Side-chain changes in an antibody Fv against a Ferrimonas DUF3718 protein

The target is a DUF3718 domain-containing protein from Ferrimonas, and the sequence used may be a single domain of it.

Target sequence: MKALLLGAIMALGCSTMAVAETRSIVAADDSMETRVCVQAATIPMRRFSKALRHNRLDYKIIGKHLRCNNEAVATFAARYNSDDRVANRLARYSNEEVRTKVKITELASLSGTLVISAN

Starting antibody Fv: VH: EVKLVESGGGLGQPGGSLRLSCATSGFTSSSGSSNWARQPPGKALEWLGFIQTFGDYITTEYSASVKGRFTISRDNSQGILYLQMNTLRAEDSATYYCARQEFDGPTYWGQGTSVTVSS VL: DVLMTQTPLSLPVSLGDQASISCRFSQSSLDDLGWYDLEWYLQKSGQSPKLLIYKNKNKASGVPDRFSGSGSGTDFTLKISRVEAEDLGVYYCFQSFHSTDTFGGGTKLEIK

Co-folded model of the target and the binder:
């Protein structure tokens, strides 16, 4: 979603839109789980790691158990976070098959409103 | 308004038990970690442990000074944090504080409850 | 294990002086970020600890601008630009990411 992932999309669809649209992010509720899902989608690994530690969480607990929008959090992060290190680190602990690459053709997720829910 | 109130302090006997309670209000329903700390008379603050609930998973940690003797638990339906103190020792005499951290934010403290363990 | 050392133990000042309190770790954090996330507290006589700074430099609600937190790596500092009488008491640094001995030993800020 950020410049690095959009850079790969830009390489494939370069010049189609001069502007990468910033999608709106809306948390479905105020639970800790949903807030962590939002962070996994939106902030780089350095900040995400600090936030987890500040909140007494770690990549093992989150990667093993957290689901975001009906996906394992690692797959969710791979889809939305431009810093692929977030998804890669989370994937180490996932019990499920994790798709660690975002489909480059998923252009619709780059605009409009993304509602994020832990489930 | 965030509020924490400790109770259950008093006089204990060596080898005996006490249970402390911390009533909380004004926090969001699922944010932050809940902690116990203590301060012996005229001494520095000492962290004792925390409890964190994330979805169905519960994580606790304890300082070496109390591990195996003290247990932290939480009643989510009532918003009450507990410290079960077993095998009391004279060095457990202190003011005991509960503290709770907002998700990705500051920590709030109660006013403390006094515990005296007679020799 | 990571040791956390708070200095000085006692800091006598005159009102209006600048004060500095240090918290130092024996090694860098083990993660990729190489830093600690500190809180600073003031405890006045007979009261519970009150949060001044969290996440190294964020002032808690109602904390005067004369307080600032700074530092990186292993060395962290709380500064008070002009000490006032209400600032007297015992200061603690706190690190919640390492489960043992997470409070500093305290610094008593007192009048000369």
């Amino acid at each position: 979603m950020k410049a690095l992932l959009l850079g790969a999309i830009m390489a494939l669809g370069c010049s189609t839109m001069a502007v990468a649209e910033t999608r709106s992010i809306v948390a479905a509720d105020d639970s800790m789980e949903t807030r962590v899902c939002v962070q996994a989608a939106t902030i780089p690994m350095r900040r995400f790691s600090k936030a987890l530690r500040h909140n007494r969480l770690d990549y093992k607990i989150i990667g093993k158990h957290l689901r975001c929008n009906n996906e394992a959090v690692a797959t969710f992060a791979a889809r939305y976070n431009s810093d692929d290190r977030v998804a890669n680190r989370l994937a180490r602990y996932s019990n499920e098959e994790v798709r660690t690459k975002v489909k480059i053709t998923e252009l619709a997720s780059l605009s409009g409103t993304l509602v994020i829910s832990a489930n | 308004e965030v509020k924490l109130v400790e109770s259950g302090g008093g006089l204990g006997q060596p080898g005996g038990s006490l249970r402390l309670s911390c009533a909380t209000s004004g926090f969001t329903s699922s944010s932050g970690s809940s902690n116990w700390a203590r301060q012996p008379p005229g001494k520095a603050l000492e962290w004792l442990g925390f409890i964190q609930t994330f979805g169905d998973y519960i994580t606790t940690e304890y300082s070496a000074s109390v591990k195996g003797r003290f247990t932290i638990s939480r009643d989510n339906s009532q918003g009450i944090l507990y410290l079960q103190m077993n095998t009391l020792r004279a060095e457990d005499s202190a003011t005991y504080y509960c503290a709770r951290q907002e998700f990705d934010g500051p920590t709030y403290w109660g006013q403390g409850t006094s515990v005296t363990v007679s020799s | 294990d990571v040791l956390m050392t708070q200095t000085p133990l006692s800091l006598p000042v005159s009102l209006g002086d600048q004060a500095s309190i240090s918290c130092r770790f024996s090694q860098s954090s083990l993660d990729d970020l190489g830093w600690y996330d500190l809180e600073w507290y003031l405890q006045k006589s007979g009261q519970s600890p009150k949060l001044l700074i969290y996440k190294n430099k964020n002032k808690a609600s109602g904390v005067p601008d004369r307080f600032s937190g700074s530092g990186s790596g292993t060395d962290f500092t709380l500064k008070i630009s002009r000490v006032e009488a209400e600032d007297l008491g015992v200061y603690y640094c706190f690190q919640s990411f390492h489960s043992t001995d997470t409070f500093g030993g305290g610094t008593k800020l007192e009048i000369k």

The site is mostly helical. It includes nonpolar target residues such as Met32, Val36 and Ile62, a basic stretch containing Lys50, Arg53, His54 and the loop residue Arg56, and the more distant His65 and Arg89 in the sequence. Numbering runs sequentially along each chain rather than following an antibody convention. All structures and outcomes come from computation, not from laboratory assays. Each trial is compared with the template, meaning the best design up to that point.

In trial 1, heavy-chain S33Q is predicted to bind much more weakly. Ser33, in CDR-H1, hydrogen-bonds to target Arg56 and lies against it. The variant cannot be placed reliably, so its contacts are unknown, but the longer glutamine may not fit so close to the arginine.

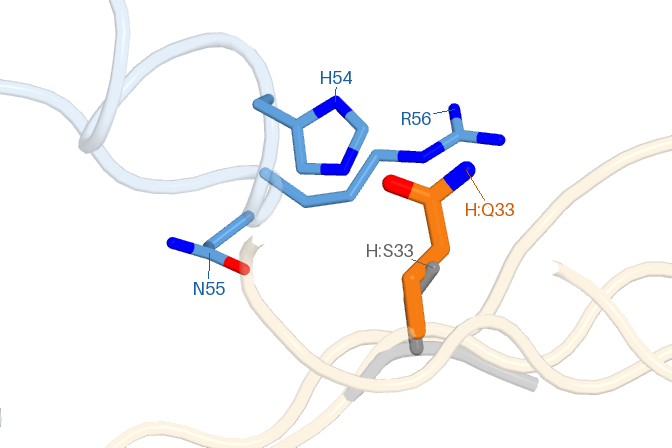
Heavy-chain S33Q overlaid on the template pose near target His54, Asn55 and Arg56, with the old side chain gray, the new one orange and target residues blue. In every panel, a dashed line is a polar contact in that particular model; the discussion ignores those that don't recur across predictions.

Trial 2 combines heavy-chain Q52E with light-chain L33D, and predicted binding is much weaker. In the template, heavy-chain Gln52 touches target Met32 and hydrogen-bonds to the Asn55 backbone, while light-chain Leu33 rests on target Ser49. No dependable pose emerges for the variant. Partly burying either new charge could be costly, but their effects cannot be separated.

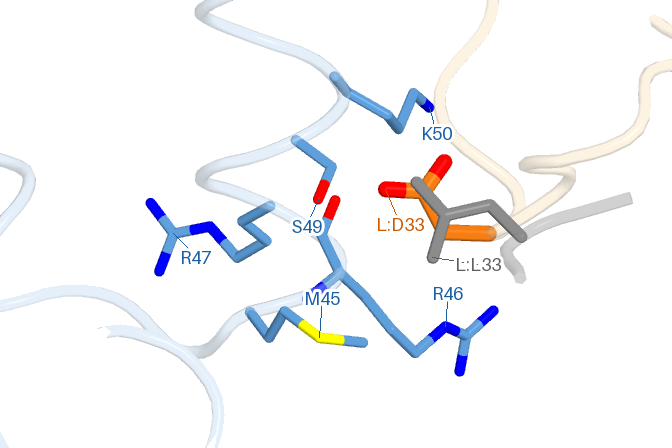
Light-chain L33D overlaid on the template pose near target Arg46, Ser49 and Lys50.

Light-chain S96T, in trial 3, leaves predicted binding about the same. Ser96 in CDR-L3 makes a backbone hydrogen bond to target Arg56, whereas threonine packs against that residue. Heavy-chain Ser31 also gains a hydrogen bond to target Glu33. These exchanges appear to balance, and the template is unchanged.

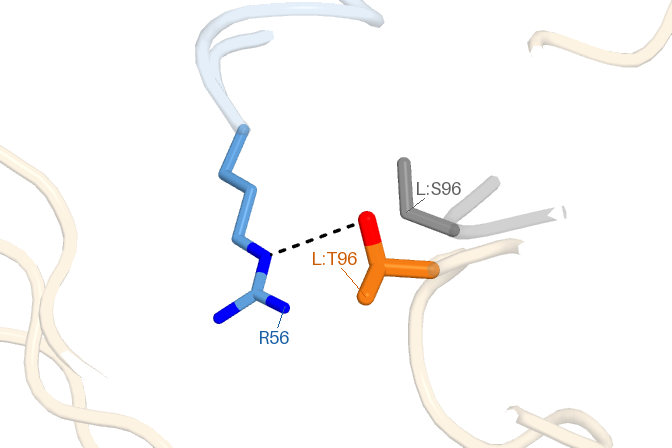
Light-chain S96T beside target Arg56.

Trial 4 pairs heavy-chain G32L and F50W, with no clear difference in predicted binding. Gly32 only grazes target Met32, and leucine finds no lasting contact. Trp50 lies against target Arg56 as Phe50 does, suggesting that either ring can serve. Some neighboring contacts form while others disappear, including the hydrogen bond from heavy-chain Asn35 to Arg56. Neither change is kept.

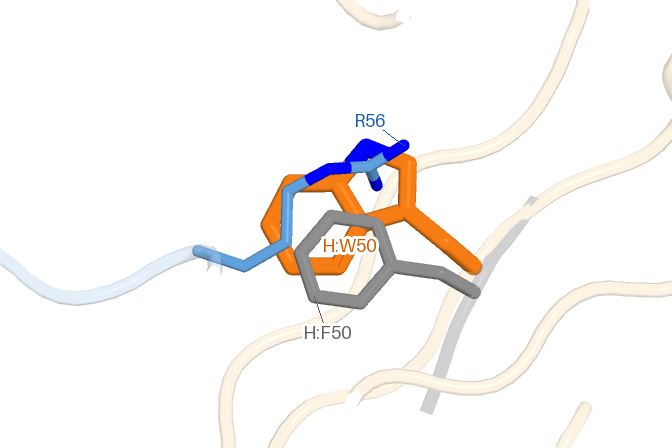
Heavy-chain F50W beside target Arg56.

With heavy-chain F50D in trial 5, the Fv is predicted to bind much more weakly. The phenylalanine ring against target Arg56 is gone, and the variant has no reliable pose. Although aspartate can pair with arginine, its charge does not appear to replace a broad aromatic face, which can offer both packing and cation–π attraction.

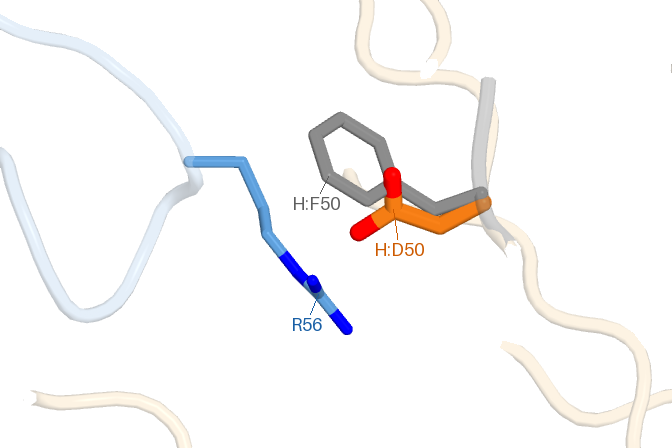
Heavy-chain F50D overlaid on the template pose beside target Arg56.

Trial 6 makes heavy-chain F103W, which is predicted to bind more weakly. Phe103 in CDR-H3 nestles among target Met32, Arg35, Val36, Gln39 and Asn55. The variant's placement is uncertain, but such an enclosed position may lack room for the larger indole ring.

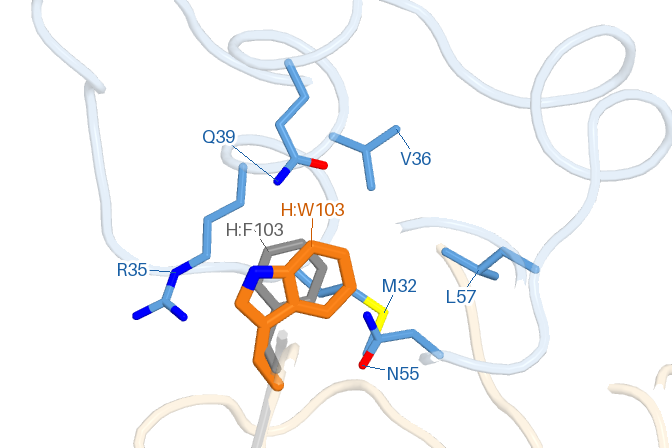
Heavy-chain F103W among target Met32, Arg35, Val36, Gln39, Asn55 and Leu57.

Heavy-chain F50L, in trial 7, gives weaker predicted binding. Leucine replaces the ring against target Arg56 with a branched nonpolar group, and no trustworthy pose results. The loss is smaller than with aspartate. Since tryptophan is tolerated in trial 4, the position seems to prefer an aromatic ring over hydrophobicity alone.

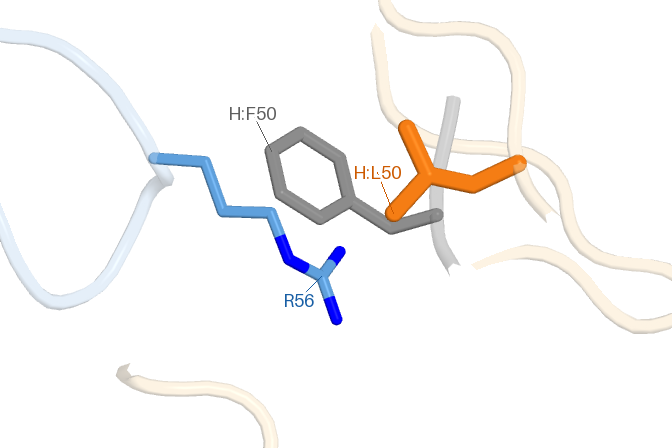
Heavy-chain F50L beside target Arg56.

Trial 8 combines heavy-chain Y57I with light-chain S96W and is predicted to bind more tightly. Heavy-chain Ile57 keeps the tyrosine's contact with target His65. Light-chain Trp96 packs against target Arg56 in place of the serine's backbone hydrogen bond, while light-chain Trp35 loses contact with target Arg46. An indole could cover the arginine better than serine or threonine, but neither change is tested alone. Both enter the template.

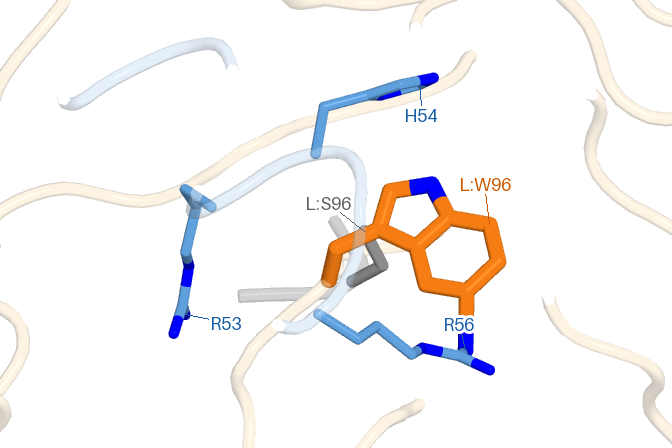
Light-chain S96W near target Arg53, His54 and Arg56.

In trial 9, heavy-chain S33E makes predicted binding much weaker. The serine that touches and hydrogen-bonds to target Arg56 gives way to an acid, yet the variant finds no convincing pose. Glutamine fares similarly, so side-chain length is a likelier problem than charge.

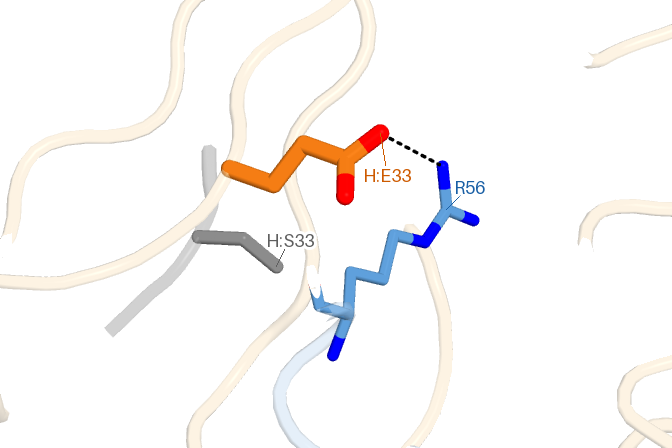
Heavy-chain S33E beside target Arg56.

Light-chain D32S and L33D together, in trial 10, are predicted to bind more weakly. Asp32 has only marginal contact with target Arg89 in this template, and serine makes no persistent contact. Asp33 forms a salt bridge with target Lys50 but gives up the leucine's packing against Ser49 and Arg53. The ion pair may not repay that loss, although the serine could also contribute.

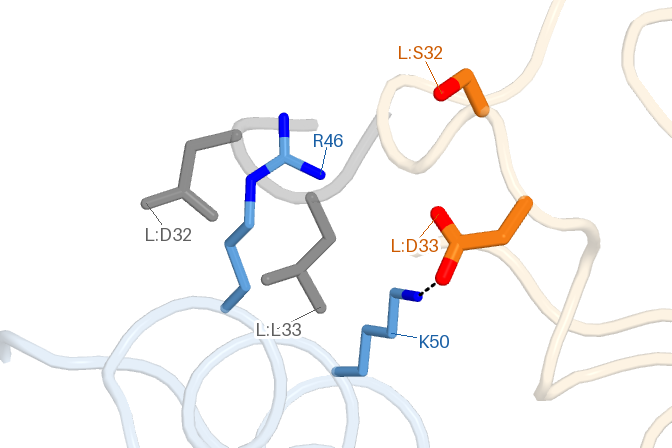
Light-chain L33D and D32S near target Arg46 and Lys50, with the earlier binder overlaid on the new pose.

Trial 11 introduces heavy-chain G55A, and predicted binding becomes tighter. This CDR-H2 position keeps its backbone hydrogen bond to target Glu33 and now also touches His65. The added methyl group probably fills a small gap without disturbing the backbone. Ala55 joins the template.

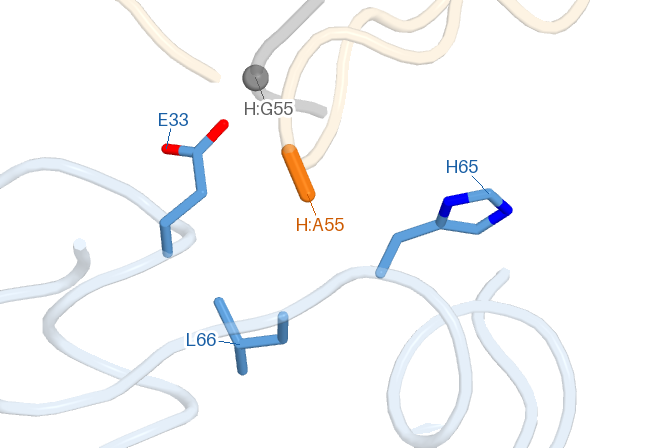
Heavy-chain G55A near target Glu33, His65 and Leu66.

Trial 12 pairs heavy-chain G105Q with light-chain D101Q, and the Fv is predicted to bind much more weakly. Heavy-chain Gly105 makes a backbone hydrogen bond to target His54, and light-chain Asp101 forms a salt bridge with target Arg56. Neither glutamine holds a contact. Heavy-chain Asn35 and Phe50 also lose Arg56, while CDR-H3 makes new contacts, including a salt bridge from Asp104 to target Arg35. The interface appears to shift, and either change could be responsible.

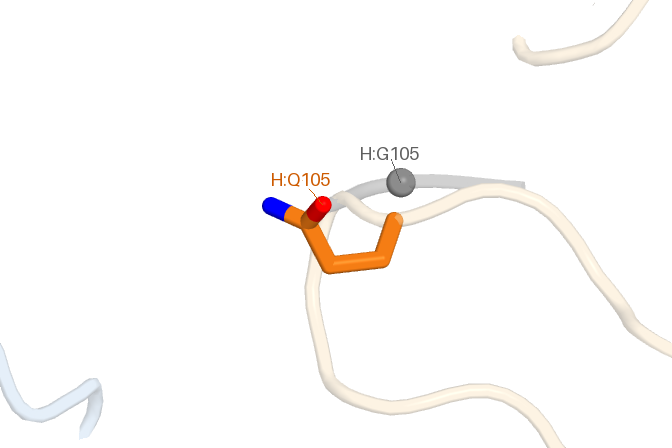
Heavy-chain G105Q with the earlier binder overlaid on the new pose, where no target residue is near enough to be drawn.

With heavy-chain Q52L in trial 13, the design is predicted to bind more tightly. Gln52 touches target Met32 and hydrogen-bonds to the backbone at Asn55 and Arg56. Leucine gives up that bonding and packs against Met32, Arg56 and Leu57, while CDR-L1 gains contacts with target Leu52, Arg53 and Arg89. The surroundings seem to suit a nonpolar side chain, which is also consistent with the result for glutamate in trial 2. Heavy-chain Leu52 is carried forward.

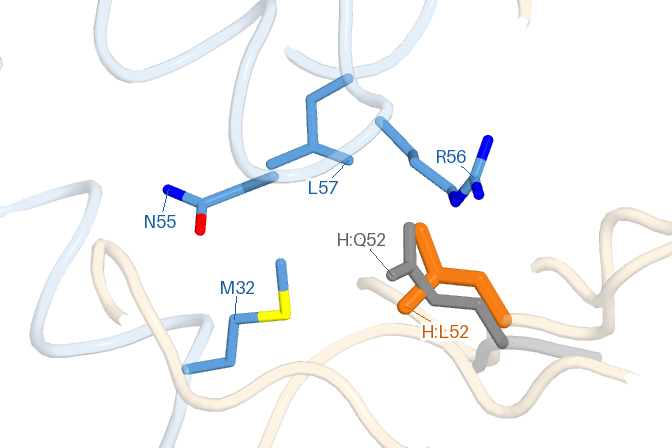
Heavy-chain Q52L among target Met32, Asn55, Arg56 and Leu57.

Light-chain K55H, in trial 14, has little effect on predicted binding. Lysine and histidine at this CDR-L2 position both lie against target His54, and histidine adds a hydrogen bond. Elsewhere, heavy-chain Asp104 bonds to target Gln39 and light-chain Asp37 loses contact with target Arg53. The added hydrogen bonding brings no evident benefit, and the template keeps lysine.

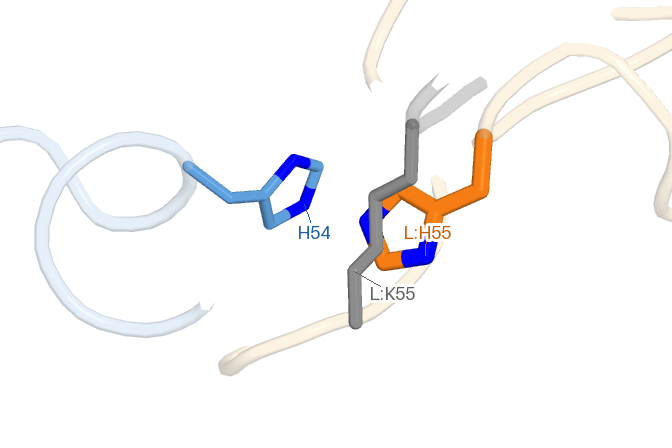
Light-chain K55H beside target His54.

Trial 15 combines heavy-chain A55G with light-chain Y54F, giving much weaker predicted binding. Glycine retains the backbone hydrogen bond to target Glu33 but loses His65. Light-chain Tyr54, a framework residue, packs against target His54, which phenylalanine only brushes. Heavy-chain Leu52 also loses contact with target Met32. Trial 11 suggests that removing the alanine explains part of the decline, but the share due to the missing tyrosine hydroxyl is unknown.

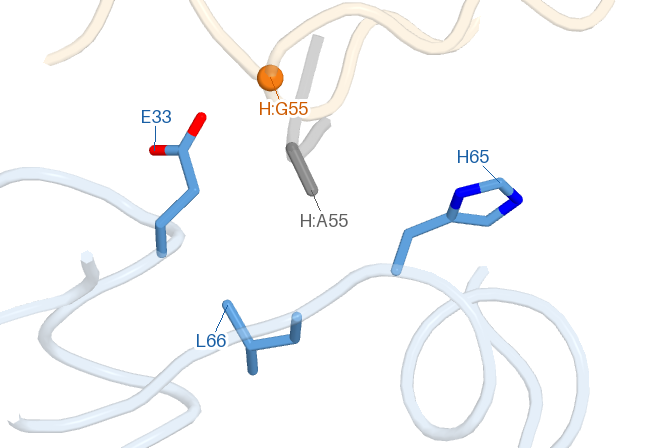
Heavy-chain A55G near target Glu33, His65 and Leu66.

In trial 16, heavy-chain I57H is predicted to bind about as tightly as the template. Histidine keeps the isoleucine's contact with target His65 and also reaches Ile61, while light-chain Leu33 loses contact with target Leu52. Tyrosine, isoleucine and histidine all reach His65, suggesting a tolerant position. Isoleucine stays.

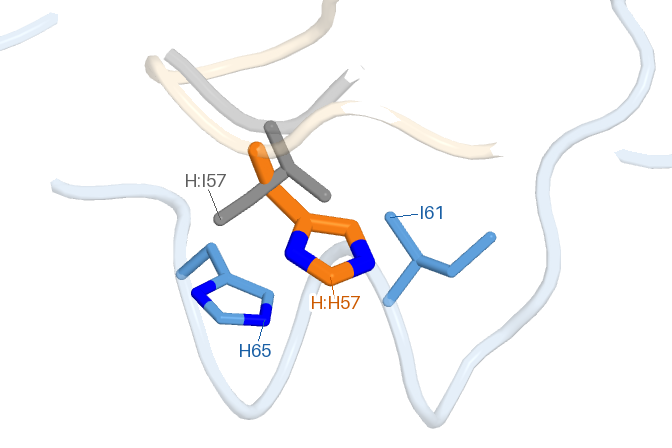
Heavy-chain I57H beside target Ile61 and His65.

The best design overall is that of trial 13, carrying heavy-chain Q52L, G55A and Y57I and light-chain S96W. Its interface is modelled with confidence, and it is predicted to bind much more tightly than the starting Fv.

Final antibody Fv: VH: EVKLVESGGGLGQPGGSLRLSCATSGFTSSSGSSNWARQPPGKALEWLGFILTFADIITTEYSASVKGRFTISRDNSQGILYLQMNTLRAEDSATYYCARQEFDGPTYWGQGTSVTVSS VL: DVLMTQTPLSLPVSLGDQASISCRFSQSSLDDLGWYDLEWYLQKSGQSPKLLIYKNKNKASGVPDRFSGSGSGTDFTLKISRVEAEDLGVYYCFQWFHSTDTFGGGTKLEIK

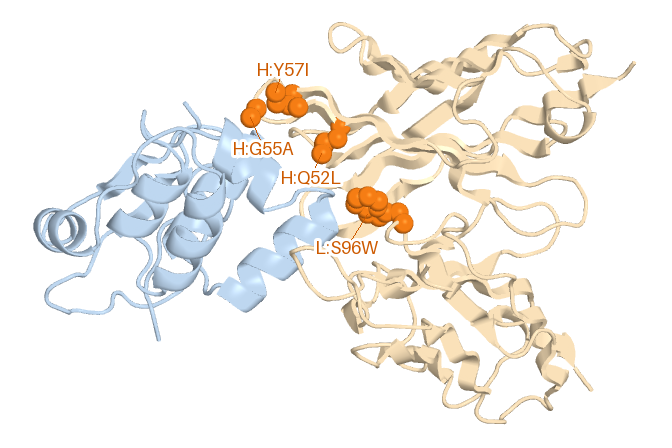
The final complex, with the target pale blue, the binder pale orange and side chains that differ from the start shown as orange spheres.

The predictions favor a binder that closely surrounds target Arg56, with an aromatic ring at heavy-chain position 50, a small serine at heavy-chain 33 and hydrogen bonding from heavy-chain Asn35. Light-chain Trp96 adds packing there, though its benefit is seen only together with heavy-chain Ile57. Around target Met32, Val36 and Leu57, they favor well-fitted nonpolar groups: heavy-chain Leu52 and Phe103, alongside Phe54, which makes broad contact but is never varied. Toward target His65, alanine is preferred over glycine at heavy-chain 55, while position 57 accepts isoleucine or histidine.

Evidence from paired changes supports keeping light-chain Leu33, Tyr54 and Asp101 and heavy-chain Gly105, without establishing any one of them as essential. The predictions disfavor longer side chains at heavy-chain 33, tryptophan at heavy-chain 103 and loss of the ring at heavy-chain 50. Although the site is rich in basic residues, every variant that introduces an acid is predicted to bind more weakly, so fit appears to matter more here than added charge.